# Editing a minibinder against a PadR domain protein

The target is the transcription regulator PadR N-terminal domain-containing protein from the TACK group.

Target sequence: MVSKIVENLRRRAIKTFMDMLILSELQEKPLSGYDIIGLVHKRFNVLVSSGTVYSLLYSLERKGLVTADLDNRKRVYTLTDKGAETLETVGRANAEINGLVQNLISGGNKSAT

Starting binder sequence: MPKRKITREERREVREEVRNLFDDDERFTRDDLREMFEHLAQRLYPDAEVDDEAGDEAAEILEREYKKFKAAA

Predicted structure:
Amino acid sequence: MVSKIVENLRRRAIKTFMDMLILSELQEKPLSGYDIIGLVHKRFNVLVSSGTVYSLLYSLERKGLVTADLDNRKRVYTLTDKGAETLETVGRANAEINGLVQNLISGGNKSAT
Amino acid sequence: MPKRKITREERREVREEVRNLFDDDERFTRDDLREMFEHLAQRLYPDAEVDDEAGDEAAEILEREYKKFKAAA
Repeated sequence: MVSKIVENLRRRAIKTFMDMLILSELQEKPLSGYDIIGLVHKRFNVLVSSGTVYSLLYSLERKGLVTADLDNRKRVYTLTDKGAETLETVGRANAEINGLVQNLISGGNKSAT
Repeated sequence: MPKRKITREERREVREEVRNLFDDDERFTRDDLREMFEHLAQRLYPDAEVDDEAGDEAAEILEREYKKFKAAA
């Protein structure tokens, strides 16, 4: 019963928030890019290319939001203090975004009440 | 303003950054390596364009280098 529209919206949301999803996973423990790909697939049922994830990790590292420890032949990423602050800031904005999305998808059901 | 073409030296530098992302637990395809190259190029040289030829070249070179990386295990 899941429509093609819902699948498209879910994929768009995941792409839009992928960098924040990565930061959120790293909040719990250090992870490699391989681990992140598996967690995104498991949690959201979305298969993300390694190229996408590692490119995002590169960008996040350059922004100082994550740091990489090289464990001989693989990279293990850790959230920095700046990354944690960024995630917290986005978390405050997330409540406003959730409200907007709920109004749009529900056809104004809540705003009509 | 039209983007300039990425230079040979810049392509080499971007490939070096992609190599720094190599991970033994991964199985990067040629398409993955091209995507990484293009993404990193856009970050490092946002005023430059990676045309199809530059992207294809980078993907080929990186695929060979990645295979060597995996074989050295």

All structures and effects described here come from computation, not from experiment.

## Trial 1: phenylalanine 22 to leucine

How should the variant changing phenylalanine 22 to leucine rank against the current lead, the starting design, in binding the target? Below it, by prediction.

The binder's Phe22 sits in a loop and only grazes the target's Arg73. With leucine, the binder cannot be placed reliably on the target. So faint a contact does not explain the loss, though the ring may help shape the binder's own loop. Phe22 stays.

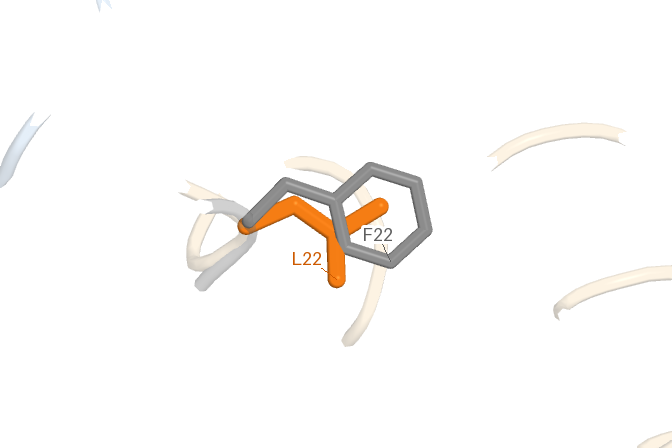
Phenylalanine 22 (gray) to leucine (orange), overlaid on the earlier pose, with no target residue near enough to be drawn in blue. Throughout, dashed lines are the polar contacts of just the one model drawn; the text counts only contacts that most of the models share.

## Trial 2: phenylalanine 69 to glutamine

What is your best estimate: does changing phenylalanine 69 to glutamine strengthen, weaken or preserve binding? It weakens it, by the computed estimate.

Phe69, in the binder's third helix, rests against the target's Arg73 and hydrogen-bonds to it through the backbone. The variant's position is uncertain. Glutamine offers the same backbone groups, so the likelier loss is the flat ring, a good partner for arginine. The edit is dropped.

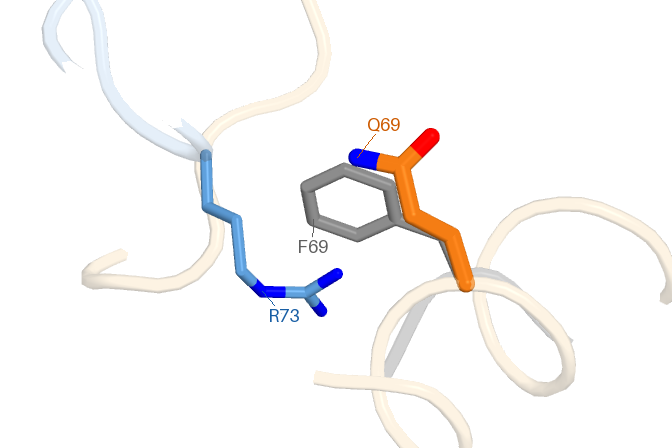
Phenylalanine 69 to glutamine, overlaid on the earlier pose beside the target's Arg73.

## Trial 3: aspartate 23 to methionine

How is binding affected by changing aspartate 23 to methionine? Negatively, the prediction says.

The binder's loop residue Asp23 hydrogen-bonds to the target's Tyr54 and lies against both it and Lys74. No dependable arrangement emerges with methionine. Its sulfur is a poor hydrogen-bond acceptor, so it probably cannot replace the carboxylate beside the tyrosine. Asp23 is kept.

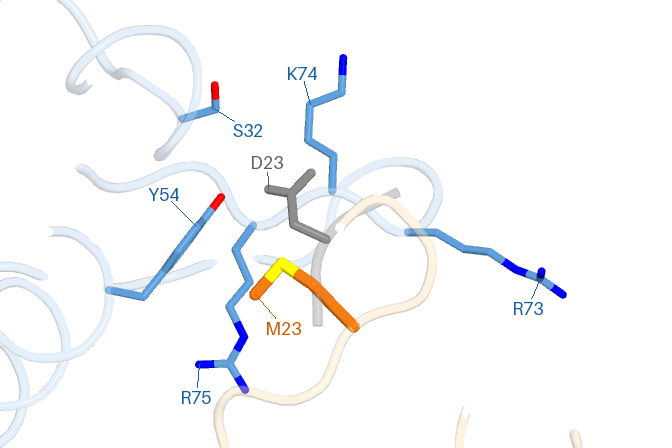
Aspartate 23 to methionine, with the target's Tyr54, Arg73, Lys74 and Arg75.

## Trial 4: aspartate 32 to glutamate

Would changing aspartate 32 to glutamate tighten or loosen the grip on the target? It is expected to loosen it.

Asp32, in the binder's second helix, sits against the target's Gly51 and hydrogen-bonds to its backbone. Glutamate keeps the charge, yet leaves the binding geometry unresolved. Glycine lets a partner approach closely, and one extra carbon may carry the acid past its bonding position. The shorter residue stays.

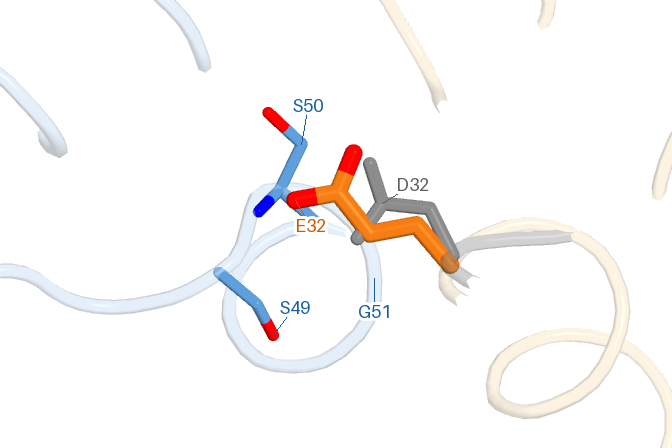
Aspartate 32 to glutamate, overlaid on the earlier pose near the target's Ser49, Ser50 and Gly51.

## Trial 5: glutamate 26 to leucine

Where does changing glutamate 26 to leucine place the design relative to the current lead? Below it in predicted binding.

From the binder's loop, Glu26 lies against the target's Tyr34 and Tyr54 and hydrogen-bonds to Ser50. Leucine could in principle suit the rings, but it has no polar tip for the serine, which may be why no convincing complex emerges. Glu26 remains.

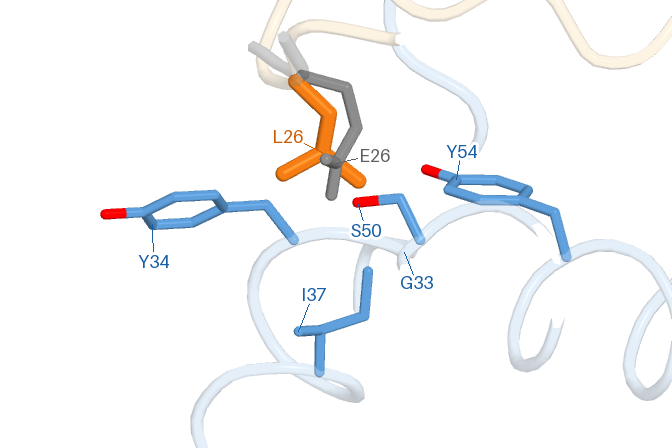
Glutamate 26 to leucine, with the target's Tyr34, Ile37, Ser50 and Tyr54.

## Trial 6: leucine 21 to alanine

Would you estimate that changing leucine 21 to alanine strengthens, weakens or preserves binding? It weakens it, as modelled.

Leu21, in the binder's first helix, nestles against the target's Tyr54, Tyr58 and Arg75. The variant's contacts cannot be trusted, but alanine's lone methyl group is probably too small to span both tyrosines. The current lead keeps leucine.

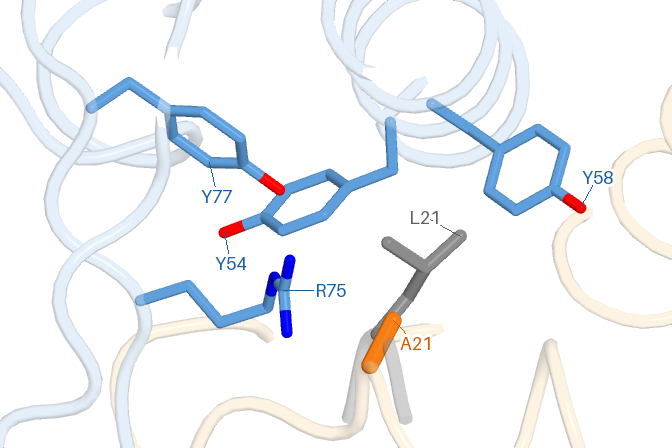
Leucine 21 to alanine, overlaid on the earlier pose among the target's Tyr54, Tyr58, Arg75 and Tyr77.

## Trial 7: aspartate 25 to phenylalanine

What does changing aspartate 25 to phenylalanine do to binding? The predicted effect is negative.

Asp25, in the binder's loop, touches the target's Tyr34 and forms a salt bridge with Lys74. With phenylalanine, the binder's placement becomes doubtful. A ring might pair with the tyrosine, but apparently not well enough to repay the lost charge pair. Asp25 is retained.

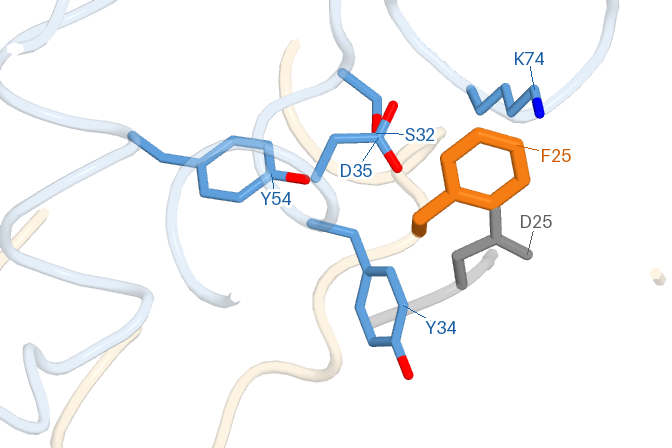
Aspartate 25 to phenylalanine, overlaid on the earlier pose near the target's Tyr34, Tyr54 and Lys74.

## Trial 8: phenylalanine 28 to threonine

Does the grip tighten or loosen on changing phenylalanine 28 to threonine? It loosens, by prediction.

The binder's loop residue Phe28 presses against the target's Ser50 and Tyr54. The variant has no well-defined seat on the target. Small, polar threonine probably cannot cover the surface that the ring does. Phe28 stays.

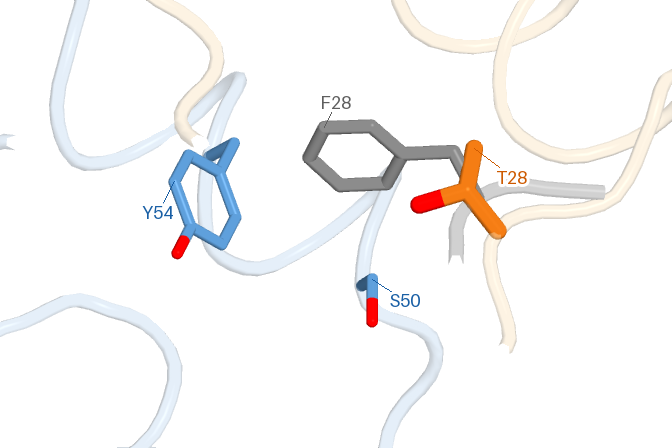
Phenylalanine 28 to threonine, overlaid on the earlier pose beside the target's Ser50 and Tyr54.

## Trial 9: arginine 43 to glutamate

How should the variant changing arginine 43 to glutamate rank against the current lead? Far above it in predicted binding.

Arg43, in the binder's second helix, lies against the target's Tyr58, Ser59 and Arg62, which puts two positive charges close together. Glutamate touches the same residues, adds a hydrogen bond to Ser59 and forms a salt bridge with Arg62. Turning repulsion into attraction while preserving the packing plausibly explains the large gain. This variant becomes the current lead.

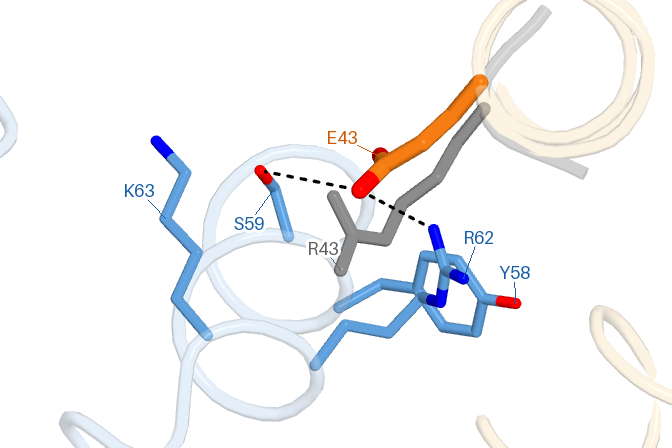
Arginine 43 to glutamate, with the target's Tyr58, Ser59, Arg62 and Lys63.

## Trial 10: phenylalanine 28 to isoleucine

At your best guess, does changing phenylalanine 28 to isoleucine strengthen, weaken or preserve binding? It weakens it greatly, by the computed estimate.

The binder's Phe28 still meets the target's Ser50 and Tyr54 in the current lead. Isoleucine, like threonine, gives no reliable complex. Since isoleucine is hydrophobic, this suggests that the ring's shape and reach matter as well as its greasiness. The edit is set aside.

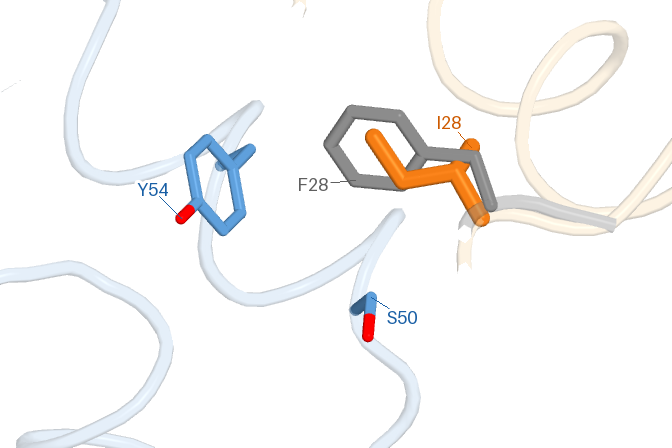
Phenylalanine 28 to isoleucine, overlaid on the earlier pose beside the target's Ser50 and Tyr54.

## Trial 11: leucine 21 to asparagine

How does binding respond to changing leucine 21 to asparagine? Very negatively, according to the prediction.

The binder's Leu21 offers a nonpolar surface to the target's Tyr54, Tyr58 and Arg75. Asparagine has a similar outline but a polar amide, and where the variant sits is unclear. Together with alanine, this suggests that the position needs both bulk and hydrophobicity. Leu21 is kept.

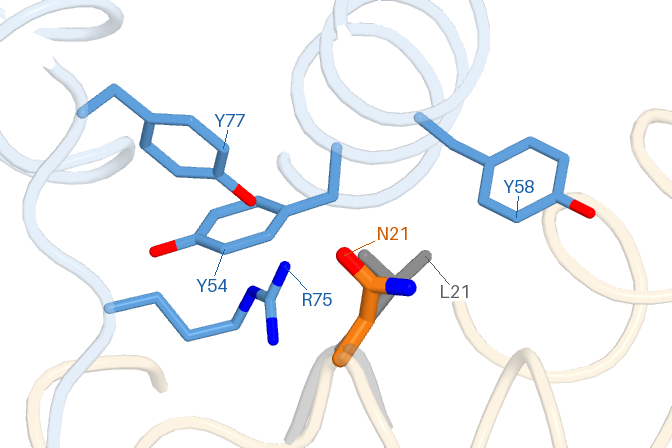
Leucine 21 to asparagine, overlaid on the earlier pose among the target's Tyr54, Tyr58, Arg75 and Tyr77.

## Trial 12: phenylalanine 28 to tryptophan

Would changing phenylalanine 28 to tryptophan make the hold tighter or looser? Much looser, as modelled.

Where the binder's Phe28 meets the target's Ser50 and Tyr54, tryptophan makes no lasting contact. The binder's Asp32 also loses its packing and hydrogen bond with the target's Gly51. The larger ring probably does not fit and disturbs its surroundings. Phenylalanine, having outranked smaller and larger replacements, stays.

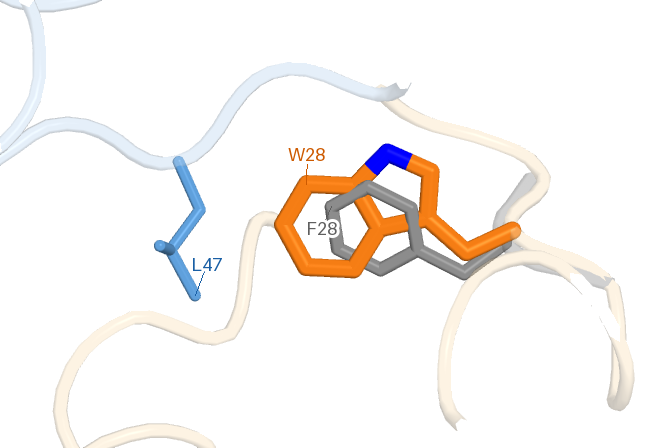
Phenylalanine 28 to tryptophan, with the earlier binder overlaid on the new pose near the target's Leu47.

## Trial 13: leucine 40 to phenylalanine

Where should the design rank against the current lead after changing leucine 40 to phenylalanine? Far below it in computed binding.

Leu40, in the binder's second helix, fits against Ser55 and Tyr58 on a target helix. The variant cannot be positioned with any certainty. A larger, rigid ring may crowd the space where the helices meet. Leu40 remains.

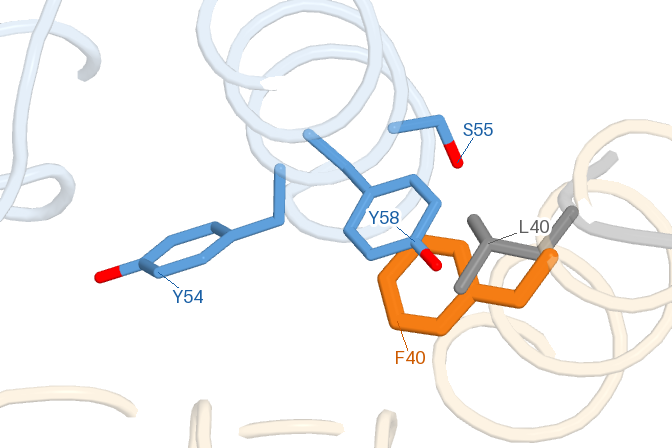
Leucine 40 to phenylalanine, with the target's Tyr54, Ser55 and Tyr58.

## Trial 14: aspartate 24 to proline

Do you expect changing aspartate 24 to proline to strengthen, weaken or preserve binding? It strengthens it, by the computed estimate.

The binder's loop residue Asp24 rests on the target's Arg73, making a salt bridge and a backbone-to-backbone hydrogen bond with it. Proline gives up both bonds and lies against Arg73 and Lys74. The target's Arg75 also loses its hydrogen bonds with the binder's Asn20 and Asp23, and its packing with Leu21.

The contacts alone do not explain the gain. Proline restricts the backbone, so it may hold the loop in a shape suited to the target. This variant, which also carries Glu43, becomes the current lead.

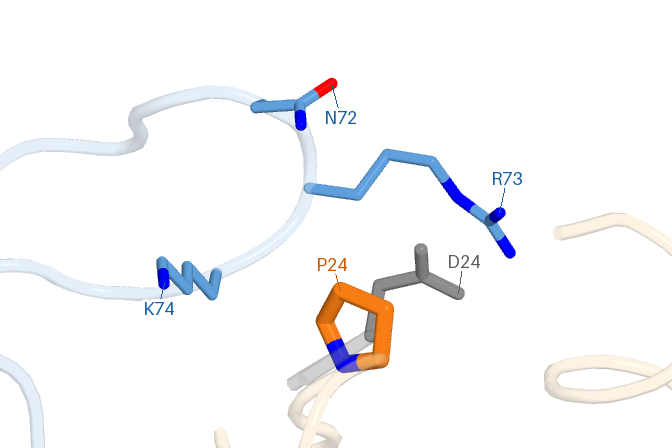
Aspartate 24 to proline, with the target's Asn72, Arg73 and Lys74.

## Trial 15: glutamate 35 to arginine

How is binding affected by changing glutamate 35 to arginine? It is predicted to suffer greatly.

Glu35, in the binder's second helix, hydrogen-bonds to the target's Ser49 and Thr52 and touches Gly51. Arginine leaves the arrangement in doubt. It is longer, positive and a hydrogen-bond donor, so it probably suits these hydroxyl groups less well than a carboxylate does. Glu35 stays.

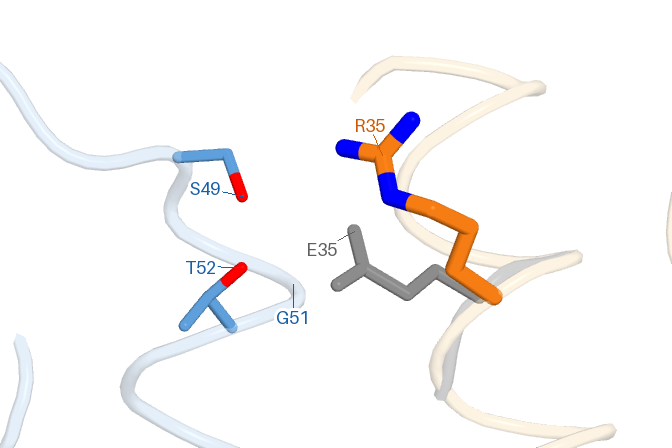
Glutamate 35 to arginine, overlaid on the earlier pose near the target's Ser49, Gly51 and Thr52.

## Trial 16: leucine 40 to tyrosine

Would changing leucine 40 to tyrosine tighten or loosen the grip? It is expected to loosen it sharply.

In the current lead, the binder's Leu40 leans on the target's Tyr58. Tyrosine, like phenylalanine, yields no trustworthy placement. Both rings fare badly, which points to their bulk and shape more than to the hydroxyl group. The edit is dropped.

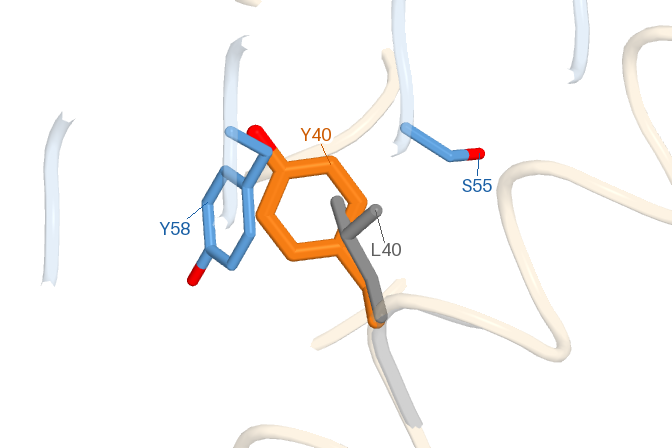
Leucine 40 to tyrosine, overlaid on the earlier pose beside the target's Ser55 and Tyr58.

## What this target wants from a binder

The best design overall combines arginine 43 to glutamate with aspartate 24 to proline. It ranks far above the start in predicted binding, and its interface is modelled with confidence.

Final binder sequence: MPKRKITREERREVREEVRNLFDPDERFTRDDLREMFEHLAQELYPDAEVDDEAGDEAAEILEREYKKFKAAA

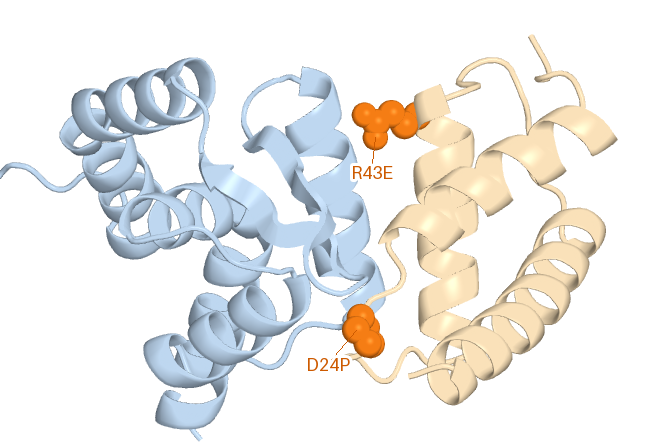
The final complex, with the target pale blue, the binder pale orange and the edited side chains, Pro24 and Glu43, as orange spheres.

The predictions favor closely fitted nonpolar side chains around the target's Tyr54 and Tyr58, supplied by the binder's Leu21, Phe28 and Leu40. The binder's Glu17, Met36 and Leu44 also touch this patch, and its His39 bonds to the target's Ser55 and Ser59, though no trial tests these positions.

They also favor acids at the surrounding polar sites. Naming the binder's residue first, Asp23 pairs with Tyr54, Asp25 with Lys74, Glu26 with Ser50, Asp32 with the Gly51 backbone, Glu35 with Ser49 and Thr52, and Glu43 with Ser59 and Arg62. Near the target's Arg73, they prefer proline at binder position 24 and phenylalanine at 22 and 69.

By these predictions, a binder should avoid positive charge at 35 and 43, nonpolar replacements at 23, 25 and 26, a longer acid at 32, small or polar residues at 21, aromatic rings at 40, and smaller or larger substitutes for Phe28.